Fitting a minibinder to a bAvd-like protein

A tryptophan is the most distinctive residue at this site on a bAvd-like domain-containing protein from the Bacteria candidate phyla. It sits in a helix near the end of the chain, on a largely helical surface with several lysines and arginines. The binder was a 68-residue miniprotein. All structures and binding effects described here were computed rather than measured, and they may be mistaken.

The target sequence: MENFHSKDLYSEIPIVRKMLDLYKLFYGYLALFPKKDKYALGSKCEMYIISTLELALAASSSSREEKLIFVKQASTKFDSLKVFLRLANELRILDNKKYLELQKHIQEIGRMLGGWQKTLR

The starting binder: MEELATAALDMSERLEAFFEANPGHPKYAEYERVKEKLDDLMDYALGGGNVDFTEEEVDEIFREARAL

Backbone model:
Amino acid sequence: MENFHSKDLYSEIPIVRKMLDLYKLFYGYLALFPKKDKYALGSKCEMYIISTLELALAASSSSREEKLIFVKQASTKFDSLKVFLRLANELRILDNKKYLELQKHIQEIGRMLGGWQKTLR
Amino acid sequence: MEELATAALDMSERLEAFFEANPGHPKYAEYERVKEKLDDLMDYALGGGNVDFTEEEVDEIFREARAL
């Protein structure tokens, strides 16, 4: 049995925890995408969720100077995610109920990223 | 931690809006000191910054902010 500190680190950082919750929700919805959309638009959305999470993790373990760079990059990837999720809803791949559930997480995370970036300038 | 981050963000936005519109305010220097504390608190609450805060320290920061 290995040391399980990695789980505790991830779950203790609020933005990381929120991103993990978003990923888990999206992962369930992705399984329901039509085959043609799963490996195109669905894969894009998944990639942006993972990229945002990776950058938030990098920011959390970085010096003050590097932290702002990573948070800005995370915000950019997250904005791309917003666009592609909206597209999935407009194409009826995500129904309104699923889209609204995702939007709850999106709004929380967006405010946190924006606030974090502002504290760092 | 989420509630702390939200509260710190709300307070910081309110103070910034007021004091940046009033750069000659007698308490502007006080605002700058409190804003720095709020920024550190928000970094801690959102991403696990290096500065630890006790519950008493958090309460004092918000007390200072509300007094402005």

Each round edited the template, meaning the best design so far, and was judged against it.

Round 1 made the edit Ala45→Asp in the binder's second helix, where the alanine only grazed the target's Pro14. The edit was predicted to be deleterious. The variant could not be placed reliably on the target, so the cause is uncertain, though a charged group may be a poor neighbor for a nonpolar proline ring.

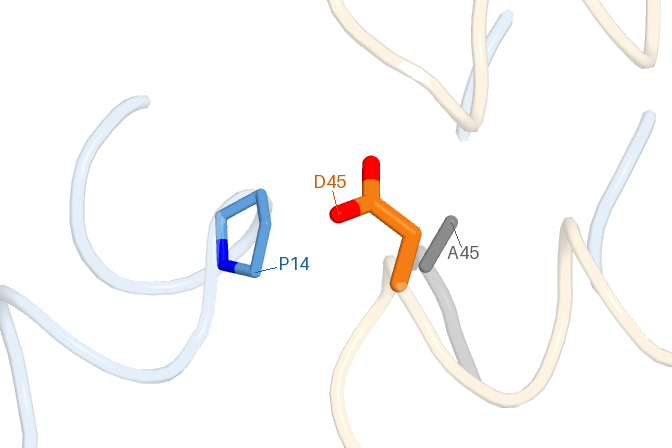
Ala45→Asp near the target's Pro14, with the old side chain in gray, the new one in orange and target residues in blue. Throughout, dashed lines are the polar contacts of just the one model drawn; only those that persist from model to model count as bonds in the text.

Round 2 tried Asp10→Glu in the first helix, where the aspartate formed a salt bridge with the target's Arg111. This was expected to reduce affinity. No dependable binding mode emerged. Glutamate keeps the charge and adds one carbon, so reach may matter here as well as charge.

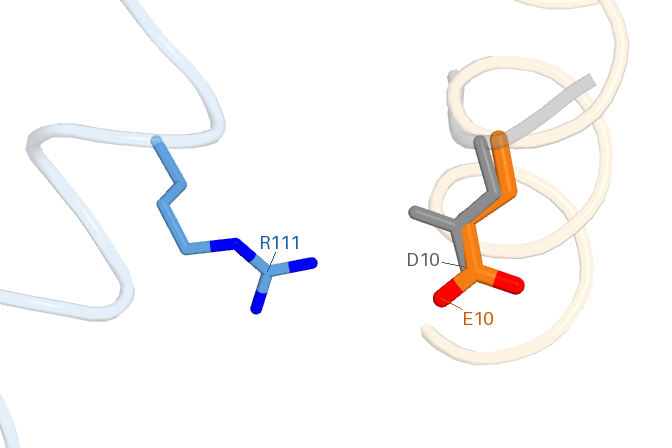
Asp10→Glu beside the target's Arg111.

Round 3 combined Glu16→Asp with Leu46→Asn. The glutamate had paired with the target's Lys118, and the leucine had rested against its Met112 and Trp116. Together the edits were predicted to be deleterious, and the position of the binder became uncertain. A shorter acid might fall short of the lysine, and a polar amide might suit the greasy patch poorly, but the two effects could not be separated.

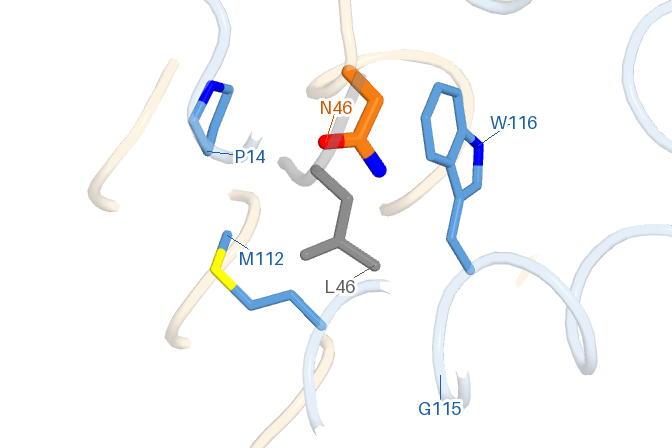
Leu46→Asn among the target's Pro14, Met112, Gly115 and Trp116.

In round 4, Leu46→Lys came with Gly47→His. Next to the leucine's contact with Met112 and Trp116, the glycine had lightly brushed the target's Ile13, Ser60 and Trp116. The pair was expected to reduce affinity. With no trustworthy complex to inspect, either a charge on a nonpolar patch or a ring in a tight space could have been responsible.

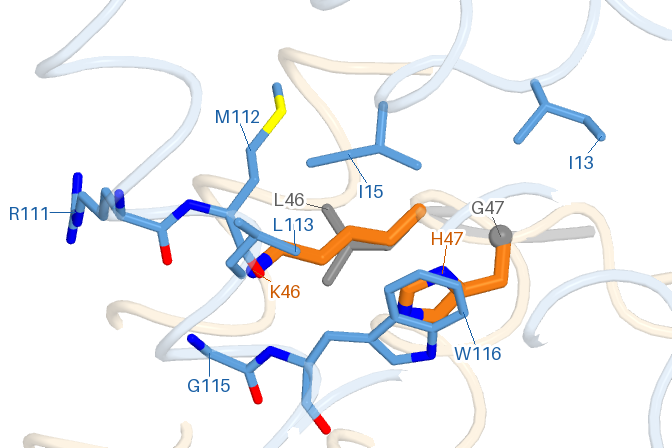
Leu46→Lys and Gly47→His, laid onto the template's pose near the target's Ile13, Ile15, Met112 and Trp116.

Round 5 paired Asp10→Gln with Leu46→Met, altering both a partner of Arg111 and the side chain lying on Met112 and Trp116. The prediction was deleterious, again without a well-defined complex. Glutamine cannot form a salt bridge, and methionine is longer and more flexible than leucine, so either might have had a cost.

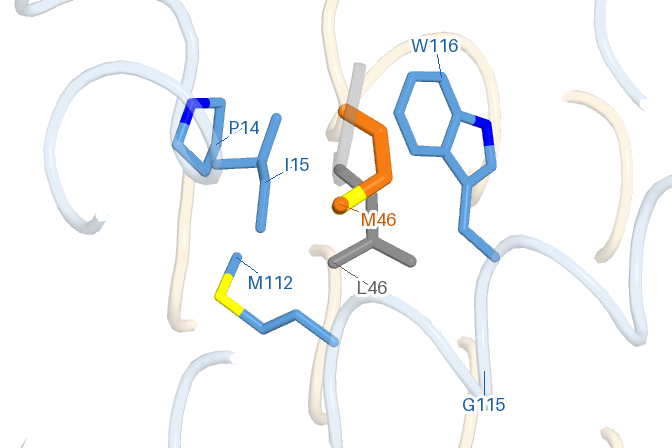
Leu46→Met near the target's Pro14, Ile15, Met112 and Trp116.

Round 6 made Glu2→Leu and Leu46→Ala. The glutamate, at the binder's N-terminus, had lain against the target's Lys18 and formed a salt bridge with it, while the leucine covered Met112 and Trp116. Affinity was expected to fall. The modelled placement was unreliable, but the variant had given up both a charge and nonpolar surface, and either loss might explain the result.

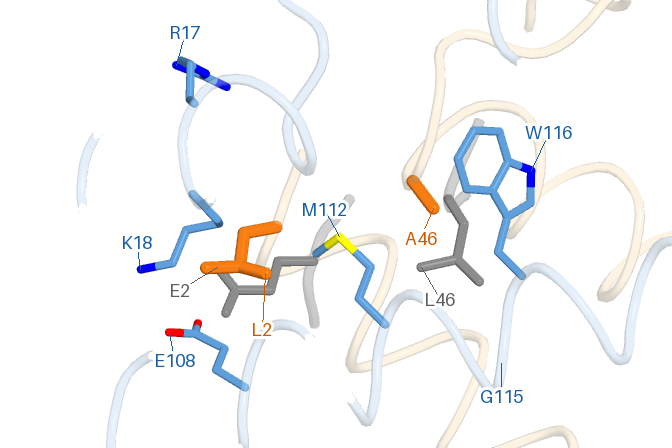
Glu2→Leu and Leu46→Ala, with the target's Lys18, Glu108, Met112 and Trp116.

Round 7 tested Asp43→Tyr in the second helix. The aspartate had made a salt bridge with the target's Lys67 and a hydrogen bond with Trp116. The edit was predicted to be deleterious and left no convincing binding mode. A large, neutral ring probably could not stand in for a small acid that served both partners.

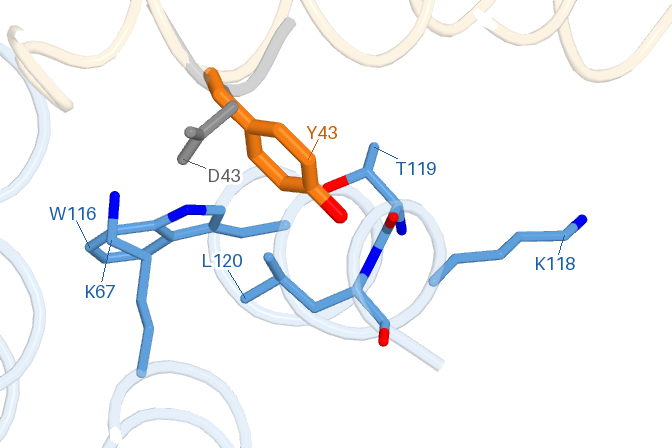
Asp43→Tyr, laid onto the template's pose near the target's Lys67, Trp116, Thr119 and Leu120.

Round 8 made Met42→Ile, where the methionine leaned on the target's Thr119. This was predicted to be beneficial, and Ile42 entered the template. The isoleucine met the same threonine, so the contacts alone did not explain the gain. A stiffer, branched side chain may lose less freedom on binding.

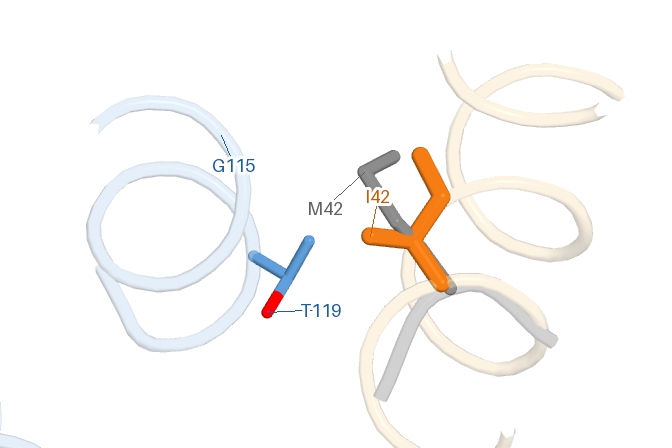
Met42→Ile near the target's Gly115 and Thr119.

Round 9 changed only the leucine over Met112 and Trp116, with Leu46→Val. The edit was expected to enhance affinity and was carried forward. Valine kept those contacts, reached the target's Ile15 and formed a backbone-to-backbone hydrogen bond with it. The backbone of the binder's Gly47 also gained a hydrogen bond to the target's Ser60, and the binder's Leu9 settled against Arg111. A shorter side chain that was still branched and nonpolar apparently let the end of the helix sit closer.

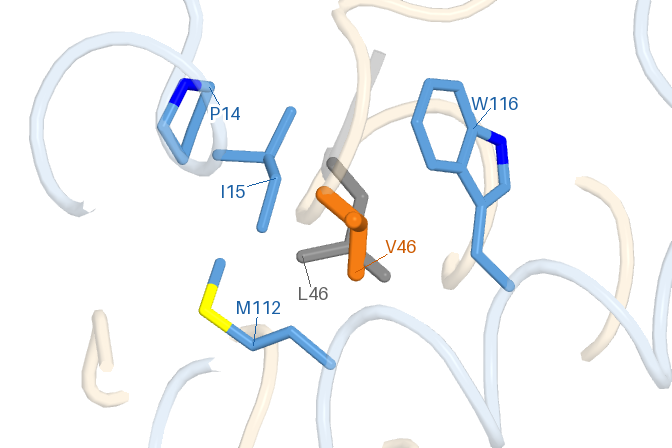
Leu46→Val among the target's Pro14, Ile15, Met112 and Trp116.

Round 10 tried Ala45→Tyr, at the alanine that skimmed Pro14. It was predicted to be deleterious. For all its size, the tyrosine made only the same marginal contact, which left the loss unexplained. Both aspartate and tyrosine favor helices less than alanine does, so this position may matter mostly to the binder's own shape.

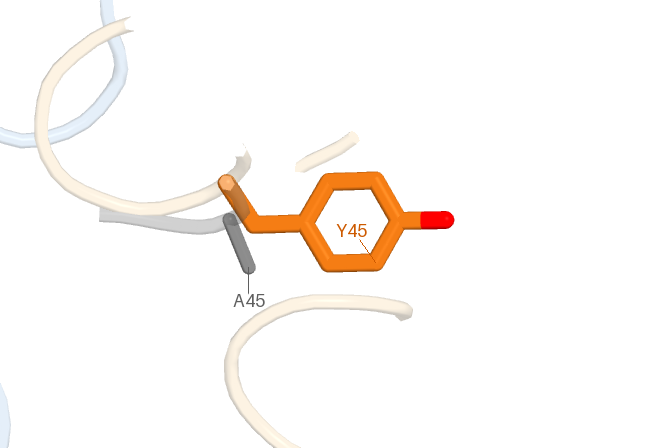
Ala45→Tyr, with no target residue close enough to be drawn.

Round 11 made Val46→Phe. The valine had nestled against Ile15, Met112 and Trp116 while its backbone bonded to Ile15. The edit was expected to reduce affinity sharply, and the binder no longer had a clear position on the target. Phenylalanine is nonpolar too, so size was the likely problem: its ring may have prevented the close approach that valine allowed.

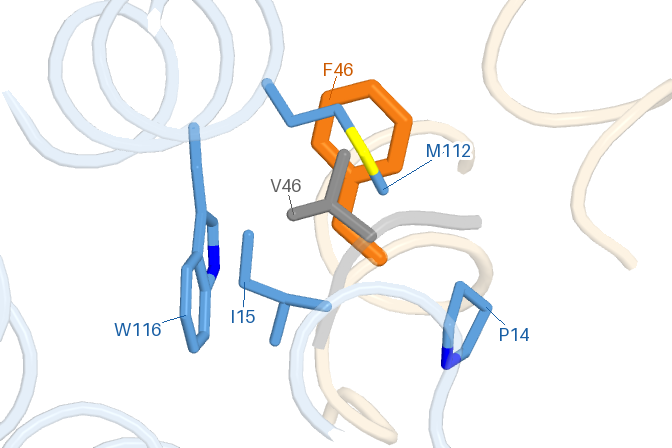
Val46→Phe among the target's Pro14, Ile15, Met112 and Trp116.

Round 12 brought Ala5→Trp and Leu9→Ile to the first helix. The alanine had no consistent contact with the target, and the leucine lay against Arg111 and Gly115. The pair was predicted to be strongly beneficial, and both edits joined the template. Trp5 spread over the target's Glu108 and Met112, while Ile9 kept the leucine's partners. The binder's Glu3 gained a salt bridge with Lys18, although it also came near the like-charged Glu108, and its Asn50 formed a hydrogen bond with the backbone of the target's Ser62. Newly buried surface under the tryptophan is a plausible reason, but neither edit was tested alone.

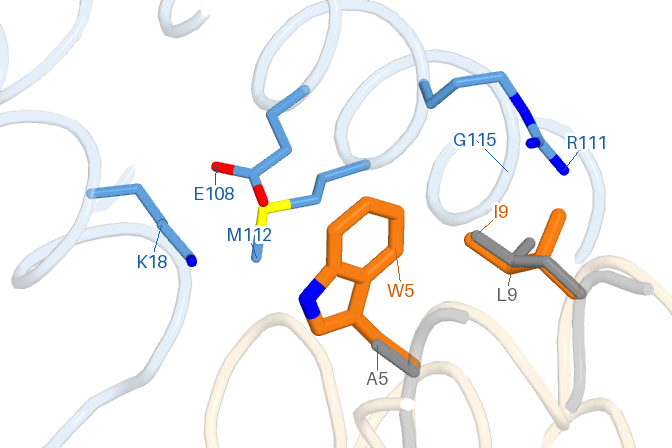
Ala5→Trp and Leu9→Ile with the target's Lys18, Glu108, Arg111, Met112 and Gly115.

Round 13 made Glu13→Arg in the binder, where the glutamate formed a salt bridge with Arg111. Affinity was expected to drop. The new arginine put a positive charge close to Arg111, Ile9 lost its contact with that residue, and Asn50 lost its bond to Ser62. Trading attraction for repulsion probably disturbed the wider interface.

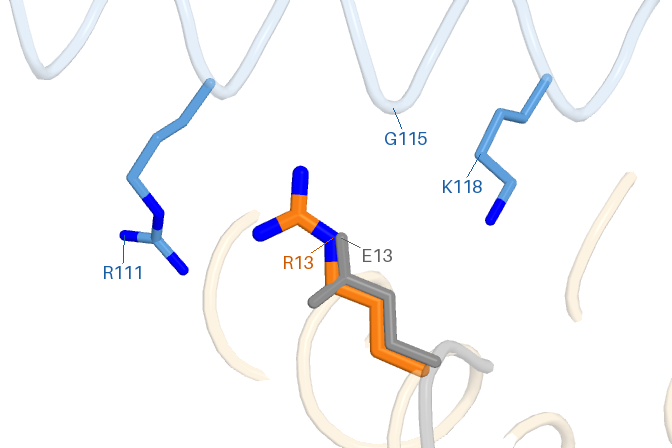
Glu13→Arg near the target's Arg111, Gly115 and Lys118.

Round 14 tested Gly48→Ile in the loop after the second helix, where the glycine made glancing contact with the target's Ile13 and Pro14. This was predicted to be strongly deleterious, and no reliable complex was obtained. Glycine can adopt backbone angles that isoleucine cannot, so the loop may have lost its turn or simply lacked room.

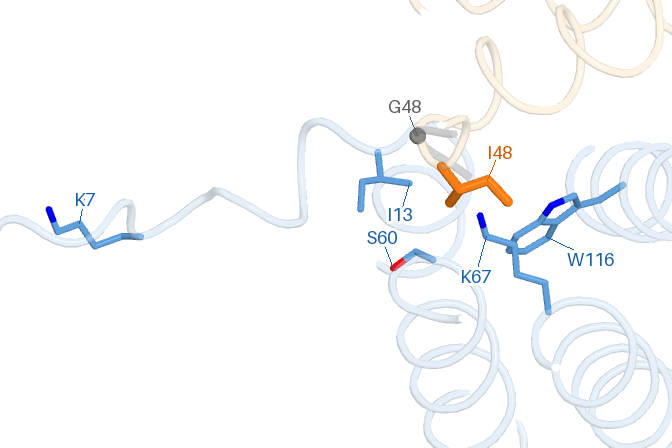
Gly48→Ile near the target's Ile13, Ser60, Lys67 and Trp116.

Round 15 joined Asp39→Glu with Gly49→Leu. The aspartate had rested on Thr119, and the glycine had been just within reach of Lys67. The combination was expected to reduce affinity. Glu39 stayed on Thr119 and Leu49 found the target's Ile13, but Asn50 lost a hydrogen bond to Lys67. A shift in the loop may have cost more than the new contact offered, though the glutamate could also have contributed.

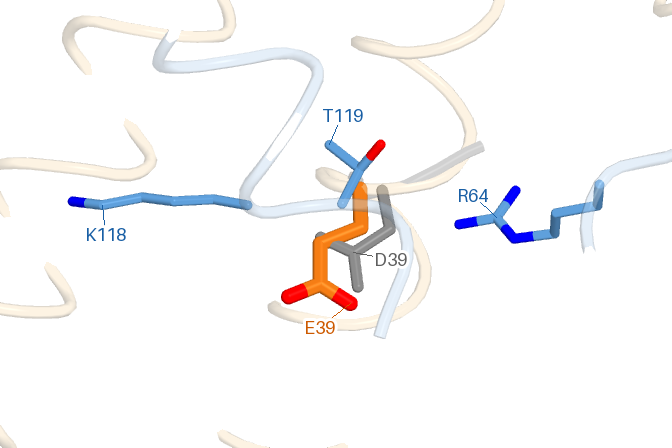
Asp39→Glu near the target's Arg64, Lys118 and Thr119.

Round 16 made Asp43→Phe, replacing the acid that lay against Lys67, paired with its charge and hydrogen-bonded to Trp116. The edit was predicted to be strongly deleterious. The ring touched the target's Arg64, Lys67 and Leu120, and Trp5 picked up Lys18, but the aspartate's polar bonds were gone. The binder's Asp40 also lost its salt bridge with Arg64, Ile9 left Gly115, and Glu3 moved away from Glu108. As with tyrosine, aromatic bulk seemed a poor substitute for a well-placed carboxylate.

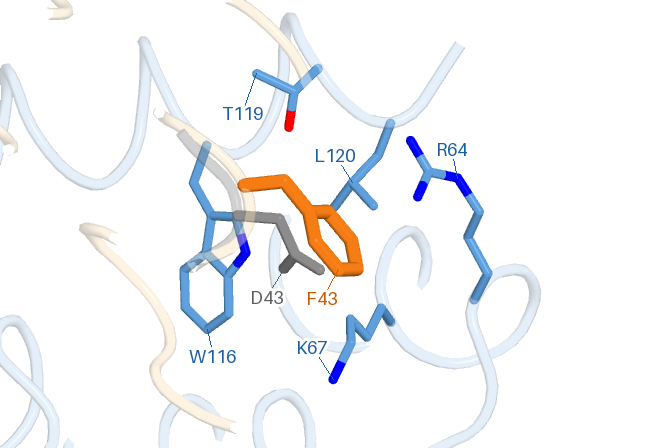
Asp43→Phe among the target's Arg64, Lys67, Trp116, Thr119 and Leu120.

The best design overall was the template from round 12, carrying Ala5→Trp, Leu9→Ile, Met42→Ile and Leu46→Val. It was predicted to be a large improvement on the start, with a confidently modelled interface.

Its sequence: MEELWTAAIDMSERLEAFFEANPGHPKYAEYERVKEKLDDLIDYAVGGGNVDFTEEEVDEIFREARAL

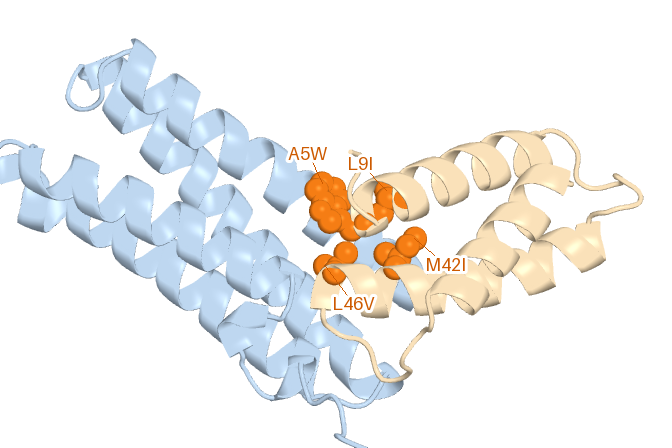
The final complex, with the target in pale blue, the binder in pale orange and the side chains that differ from the start as orange spheres.

For this target, the predictions favor a closely fitted nonpolar center ringed by acids. Binder position 46 did best with a small, branched side chain against the target's Ile15, Met112 and Trp116, with the backbone at 46 and 47 bonding to Ile15 and Ser60. Isoleucine suited position 42, over Thr119. Tryptophan at 5 and isoleucine at 9 were favored as a pair, covering Glu108, Arg111, Met112 and Gly115.

Around that center, the models favor keeping the binder's Asp43 for Lys67 and Trp116, and Asp10 and Glu13 for Arg111. Glu3, Glu16 and Asp40 supplied further salt bridges to the target's Lys18, Lys118 and Arg64, while Asn50 held Ser62 and Lys67. The predictions argue against aromatic rings at 43 or 46, a positive charge at 13, a longer acid at 10, aspartate or tyrosine in place of Ala45, and bulk in the glycine-rich loop, most clearly at Gly48.